Reading a minibinder's interface with a DUF3291 protein

The target is a DUF3291 domain-containing protein from Actinomycetota: MTVAFEGFHLAEVNLAKARHEMNDPRMAGFVDNLDRINTLGDESPGWVWRYQDDSGAAIDTQVFDDPLMFINLTVWESMEDLRAFTVEGEHVGFLRRRLEWFDRIPALPMLTMWWIRAGTPPTLDDVVERVHHLRDHGPTPYAFTFKDHFPPEG

The starting binder has 88 residues: MTEEELRERRYPAIERLKDEAIDRMEEAIKGGKTKFTFEEVEEILEEIVEDNGLDSPDNEDFVWEFKEEFLALILFFALIGFFFLLRR

The binder's first helix lies along target residues V92 to R104, its second meets target R83, and its third reaches from target F146 and K147 into a largely hydrophobic surface around F30, L40 and F85. All structures and binding effects here are computed, not measured. Substituted residues are always the binder's, and the partners they touch are the target's.

The first candidate makes E68->Q and F83->Y in helix 3, where E68 hydrogen-bonds to the backbone of target F146 and K147, and F83 touches Y51. Does binding get worse or better? Most likely neither. Q68 keeps the K147 bond and adds one to T145, while Y83 only grazes R50 and N72. Position 68 seems not to need its charge.

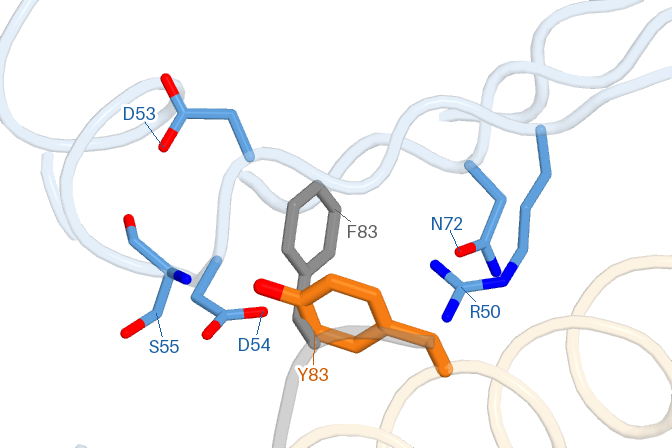
F83->Y near target R50 and N72, with the old binder overlaid on the new pose; close-ups show the old side chain gray, the new one orange and target residues blue. Throughout, dashed lines are the polar contacts of just the one model drawn; some don't hold up in repeat predictions, and the text doesn't count them.

Binder T34, in a loop, makes a backbone hydrogen bond with target G89, and A72, in helix 3, rests against M110 and L111. Should we expect T34->Y with A72->T to change binding? No, the prediction leaves it intact. Both positions keep their partners, plausibly because the backbone bond needs no particular side chain and threonine is still small.

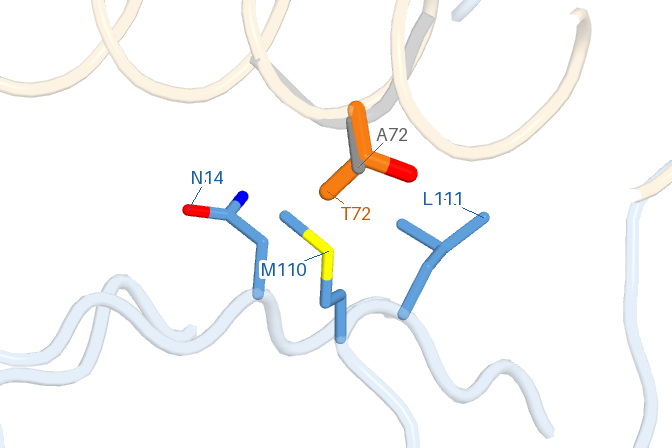
A72->T beside target N14, M110 and L111.

Next come E15->N in helix 1 and L79->Q in helix 3. E15 forms a salt bridge with target R98, while L79 touches L40 and T74 and bonds to N72 through its backbone. Could the pair cost the binder some grip? No, the predicted grip tightens, and this becomes the best design so far. N15 hydrogen-bonds to R98 and touches L99. Q79 keeps L40 and hydrogen-bonds to E12, N14 and T74, so an amide may suit this polar patch better than leucine. Binder E4 also gains a salt bridge with target R104 as E8 loses its own. Both substitutions carry forward, and neither can take sole credit.

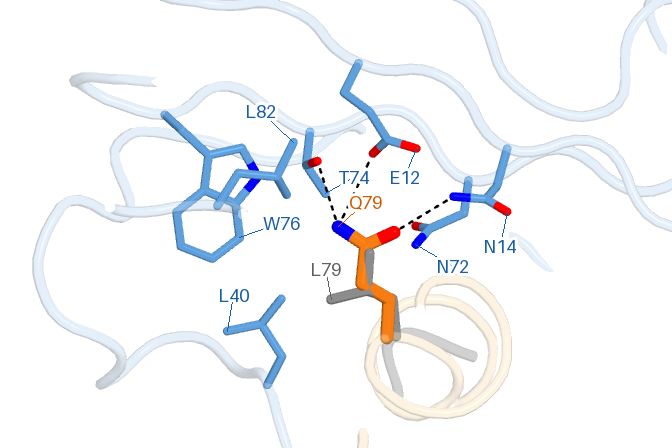
L79->Q among target E12, N14, L40 and T74.

Binder K35, in the loop, touches target T86 and E88, and E39, in helix 2, forms a salt bridge with R83. Does a candidate with K35->S and E39->N bind more tightly than the best design so far? No, predicted binding is essentially unchanged. S35 still meets E88 and N39 hydrogen-bonds to R83, so a neutral polar partner may suffice here.

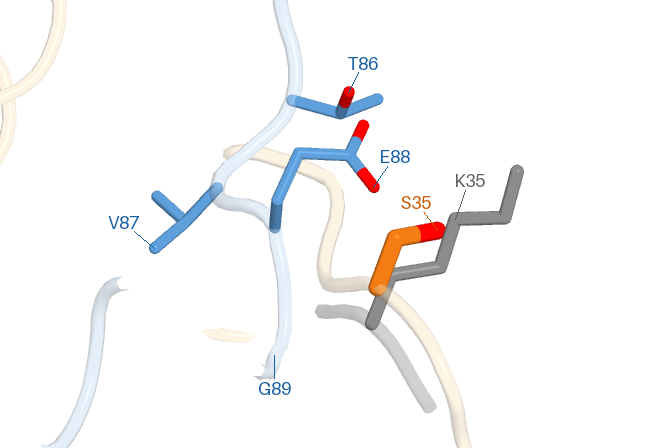
K35->S beside target T86 and E88.

In helix 3, E68 lies against target T145, F146 and K147 and bonds to their stretch of backbone, while E69 only brushes M110. Is binding worse or better with E68->L and E69->A? Probably neither. L68 gives up the hydrogen bonds but stays against T145 and F146, and A69 remains marginal. Nonpolar contact may make up for the lost bonds.

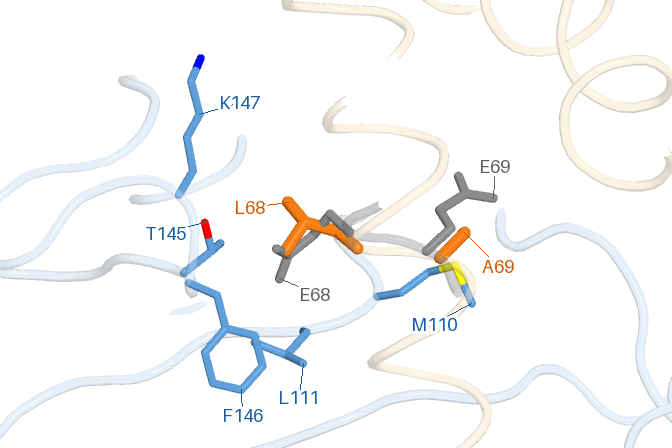
E68->L and E69->A near target M110, T145, F146 and K147.

Binder K18, in helix 1, leans on target R98 despite their like charges, and E42, in helix 2, pairs with R83. Should K18->A with E42->D leave binding intact, or change it? Change it, for the worse, in the prediction. Both shorter side chains scarcely reach their arginines, and binder E4 and Y11 lose their bonds to target R104. The lost contacts apparently outweigh any relief from charge repulsion, though the two substitutions cannot be separated.

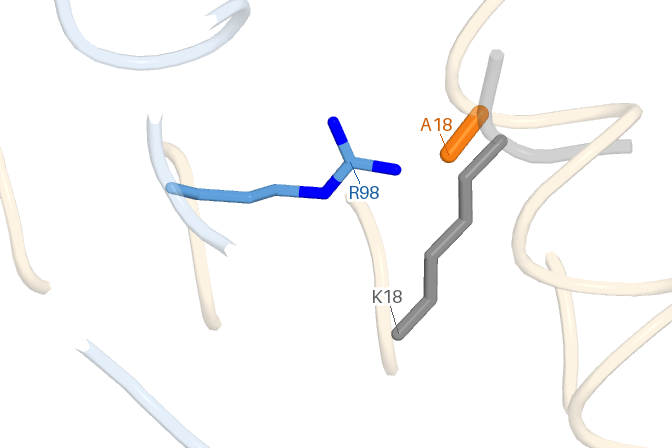
K18->A beside target R98.

Another candidate combines N15->M, at the hydrogen bond to target R98, with E68->W, at the backbone bonds to F146 and K147. Could this cost some grip? Yes, the modelled grip loosens. M15 keeps only L99, and W68 lies against L111, T145 and F146 without hydrogen bonds. Binder E4 also cedes its R104 salt bridge to E8. Since leucine was tolerated at 68 without those bonds, tryptophan's bulk or the lost R98 bond is the likelier cause.

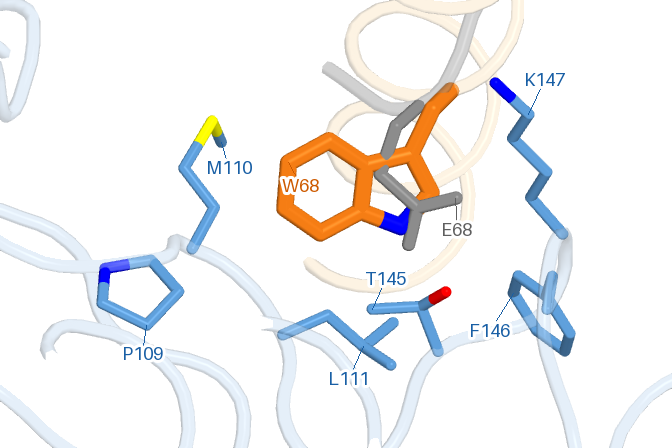
E68->W near target L111, T145, F146 and K147.

Binder F38, in helix 2, sits against target R83, F85 and F146, while the terminal R88 hardly reaches D35 and E43. Does F38->M with R88->K bind more tightly than the best design so far? No, predicted binding is weaker. M38 stays with R83 and F85, adding backbone bonds, but loses F146; K88 has no lasting partner. Binder D19 also loses its salt bridge with target R96. A ring spanning the target's phenylalanines may be what matters, although it is not tested alone.

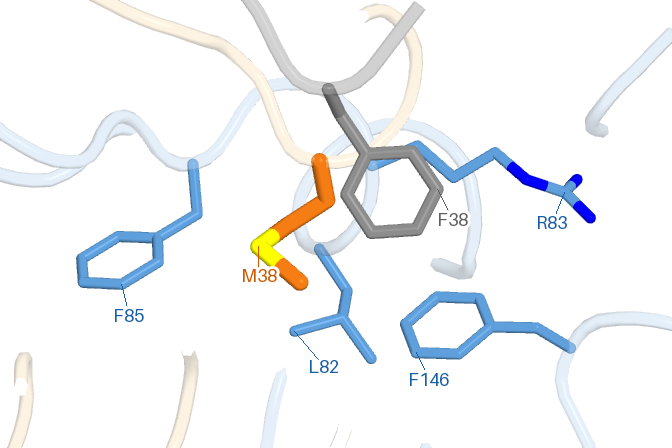
F38->M among target R83, F85 and F146.

In helix 3, I74 touches target F85, V87 and L95, and F83 now touches F70, I71 and N72, with a backbone bond to A58. Do I74->V and F83->G make binding worse or better? Most likely neither. V74 keeps F85 and L95, while G83 merely skims A57 and A58. The contacts do not explain why losing a whole ring costs so little.

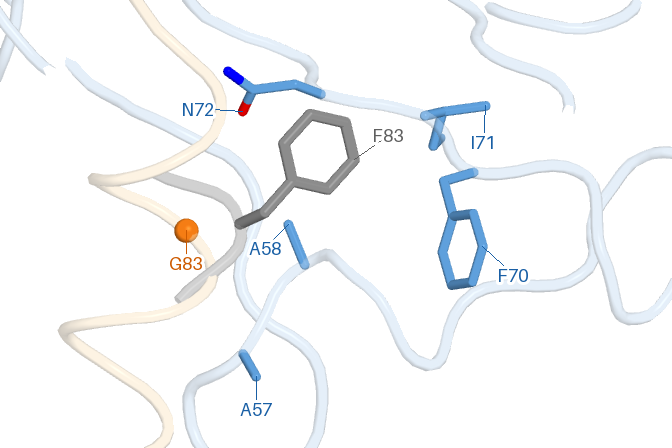
F83->G near target A57, A58, F70, I71 and N72.

Also in helix 3, A78 touches target L40 and F85 and makes backbone bonds with T39 and L40, while F82 nestles among L40, G41, W47, R50, N72 and T74. Should we expect A78->S with F82->M to alter binding? No, it is predicted to stay intact. S78 retains only F85, but M82 keeps G41, W47, R50 and T74. Flexible methionine may fill enough of the ring's space.

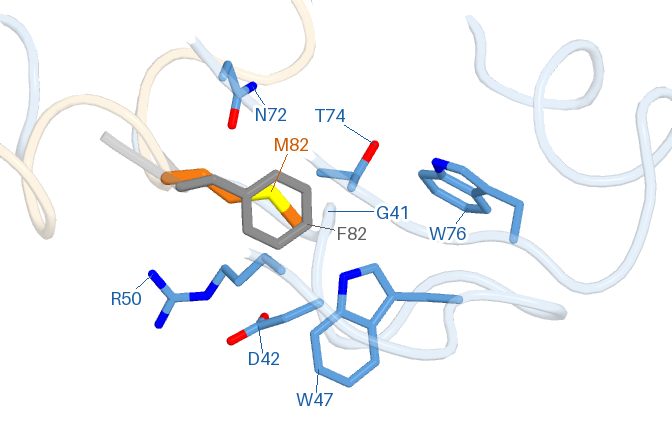
F82->M among target G41, W47, R50 and T74.

Binder E8, in helix 1, lies against target R104, and L73, in helix 3, against L95 and R98. Could E8->S with L73->F cost some grip? Yes, the computed grip loosens. S8 has no stable contact, and F73 leaves L95 while reaching F102 and M110 alongside R98. Binder E4 and Y11 again lose their bonds to target R104, which suggests a weakened hold on that loop.

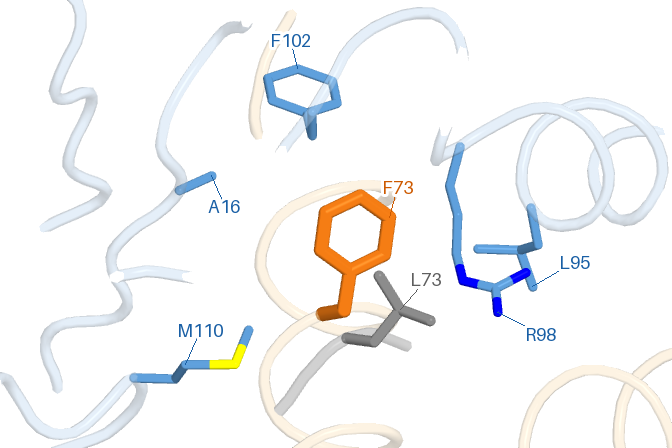
L73->F among target L95, R98, F102 and M110.

In helix 1, Y11 touches target R104 and hydrogen-bonds to its backbone, while I29 meets G89 and V92. Does Y11->W with I29->L bind more tightly than the best design so far? Yes, it is predicted to, and both substitutions carry forward in the new best design so far. W11 gives up the hydrogen bond but spreads across L99, D103 and R104, while L29 keeps the same partners. The broader ring is a plausible source of the gain, though no candidate isolates it.

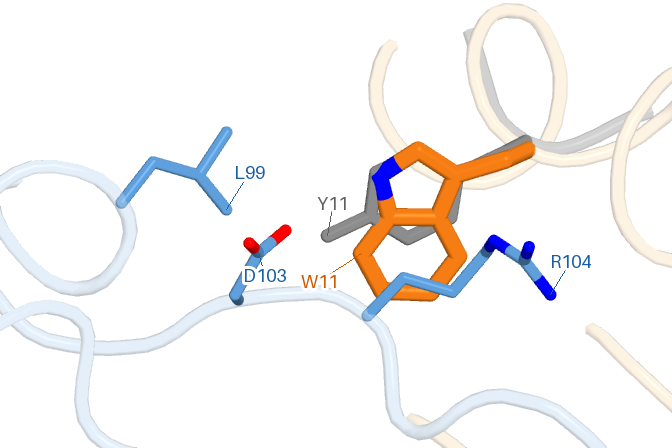
Y11->W against target L99, D103 and R104.

Back in helix 3, E68 still bonds to the backbone of target F146 and K147, and A72 rests on M110 and L111. Does binding get worse or better with E68->F and A72->R? Worse, most likely. F68 touches only F146. R72 keeps its neighbours and adds hydrogen bonds to N14 and the L15 backbone, but binder F38 loses target F146 and E39 loses its R83 salt bridge. The bulkier pair may disturb the fit, with arginine also bringing charge into hydrophobic surroundings.

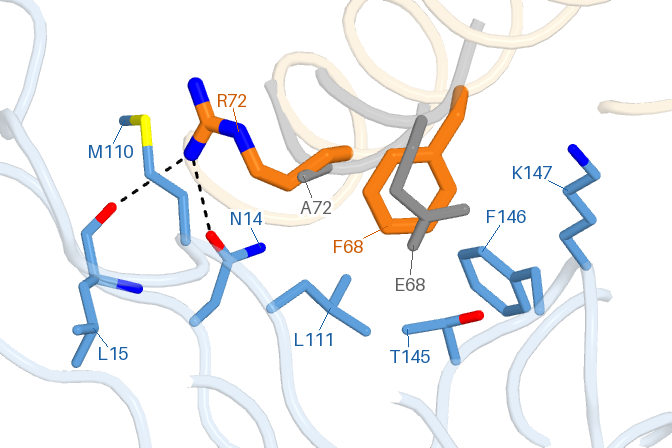
A72->R and E68->F near target N14, L15, M110, L111 and F146.

Binder I22, in helix 1, touches target L95 and R96. I80, in helix 3, touches F30, L34, I37 and N38, bonding to N38 through its backbone. Should I22->V with I80->N change binding or leave it intact? Leave it intact, the prediction says. V22 keeps its partners, while N80 leaves the hydrophobic patch and hydrogen-bonds to N72. That new bond may offset the lost packing.

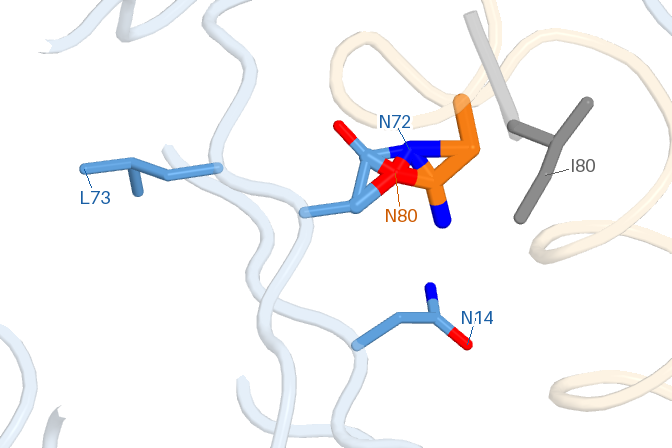
I80->N near target N14 and N72, with the old binder overlaid on the new pose.

In helix 3, K67 sits against the like-charged target K147, and L73 now touches L95, R98 and M110. Could K67->E with L73->F cost some grip? No, the predicted grip stays as before. E67 forms a salt bridge with K147, and F73 adds F102 without leaving L95. This hints that E8->S drove the earlier loss, but the background differs and the new salt bridge could mask a cost.

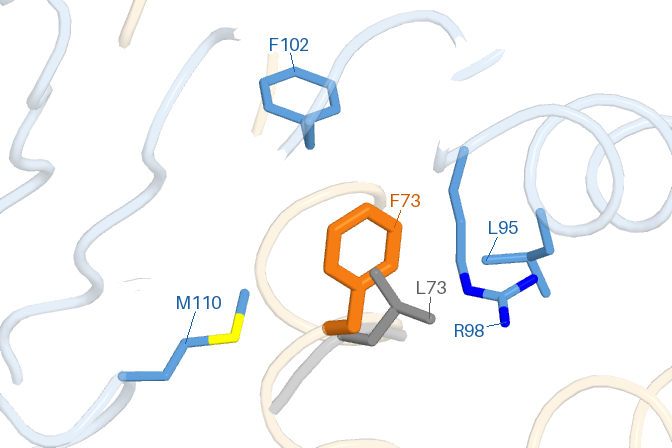
L73->F beside target L95, R98, F102 and M110.

Another pairing takes I22->V, beside target L95 and R96, with E39->N, at the R83 salt bridge. Does it bind more tightly than the best design so far? No, modelled binding is essentially unchanged. V22 keeps its contacts and N39 again hydrogen-bonds to R83. Both positions seem tolerant of substitutions that preserve their partners.

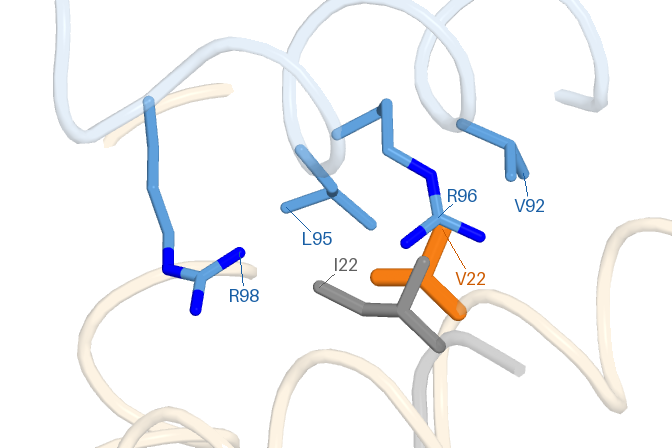
I22->V beside target L95 and R96.

The overall best design carries Y11->W, E15->N, I29->L and L79->Q, and is predicted to bind better than the start: MTEEELRERRWPAINRLKDEAIDRMEEALKGGKTKFTFEEVEEILEEIVEDNGLDSPDNEDFVWEFKEEFLALILFFAQIGFFFLLRR

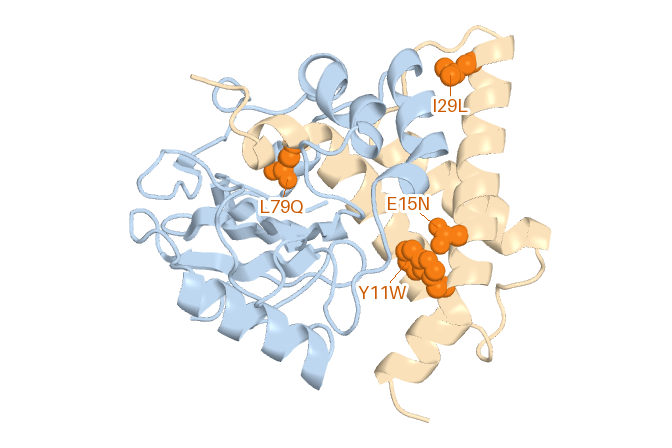
The final complex, with the target pale blue, the binder pale orange and side chains that differ from the start as orange spheres.

The predictions favor a binder that holds the target's arginine-rich edge with helix 1: a broad aromatic at 11 across L99 to R104, a hydrogen-bonding amide at 15 by R98, and E4 and E8 near R104. Binder D19, D23 and E26 pair with target R96, though they are never varied. In helix 2, the predictions favor a ring at 38 against target F85 and F146, and an acid at 42 long enough to reach R83.

In helix 3, binder L75, F76 and F77, also never varied, supply hydrophobic contact, while glutamine at 79 suits target E12 and T74. Position 72 fares best small, and 68 without an aromatic ring. Positions 22, 39 and 83 look forgiving. The changes to avoid are bulk at 68 and 72, shortening that breaks contact with the target's arginines, and anything that loosens the hold on target R104. Because substitutions come in pairs, each single-position preference remains an inference.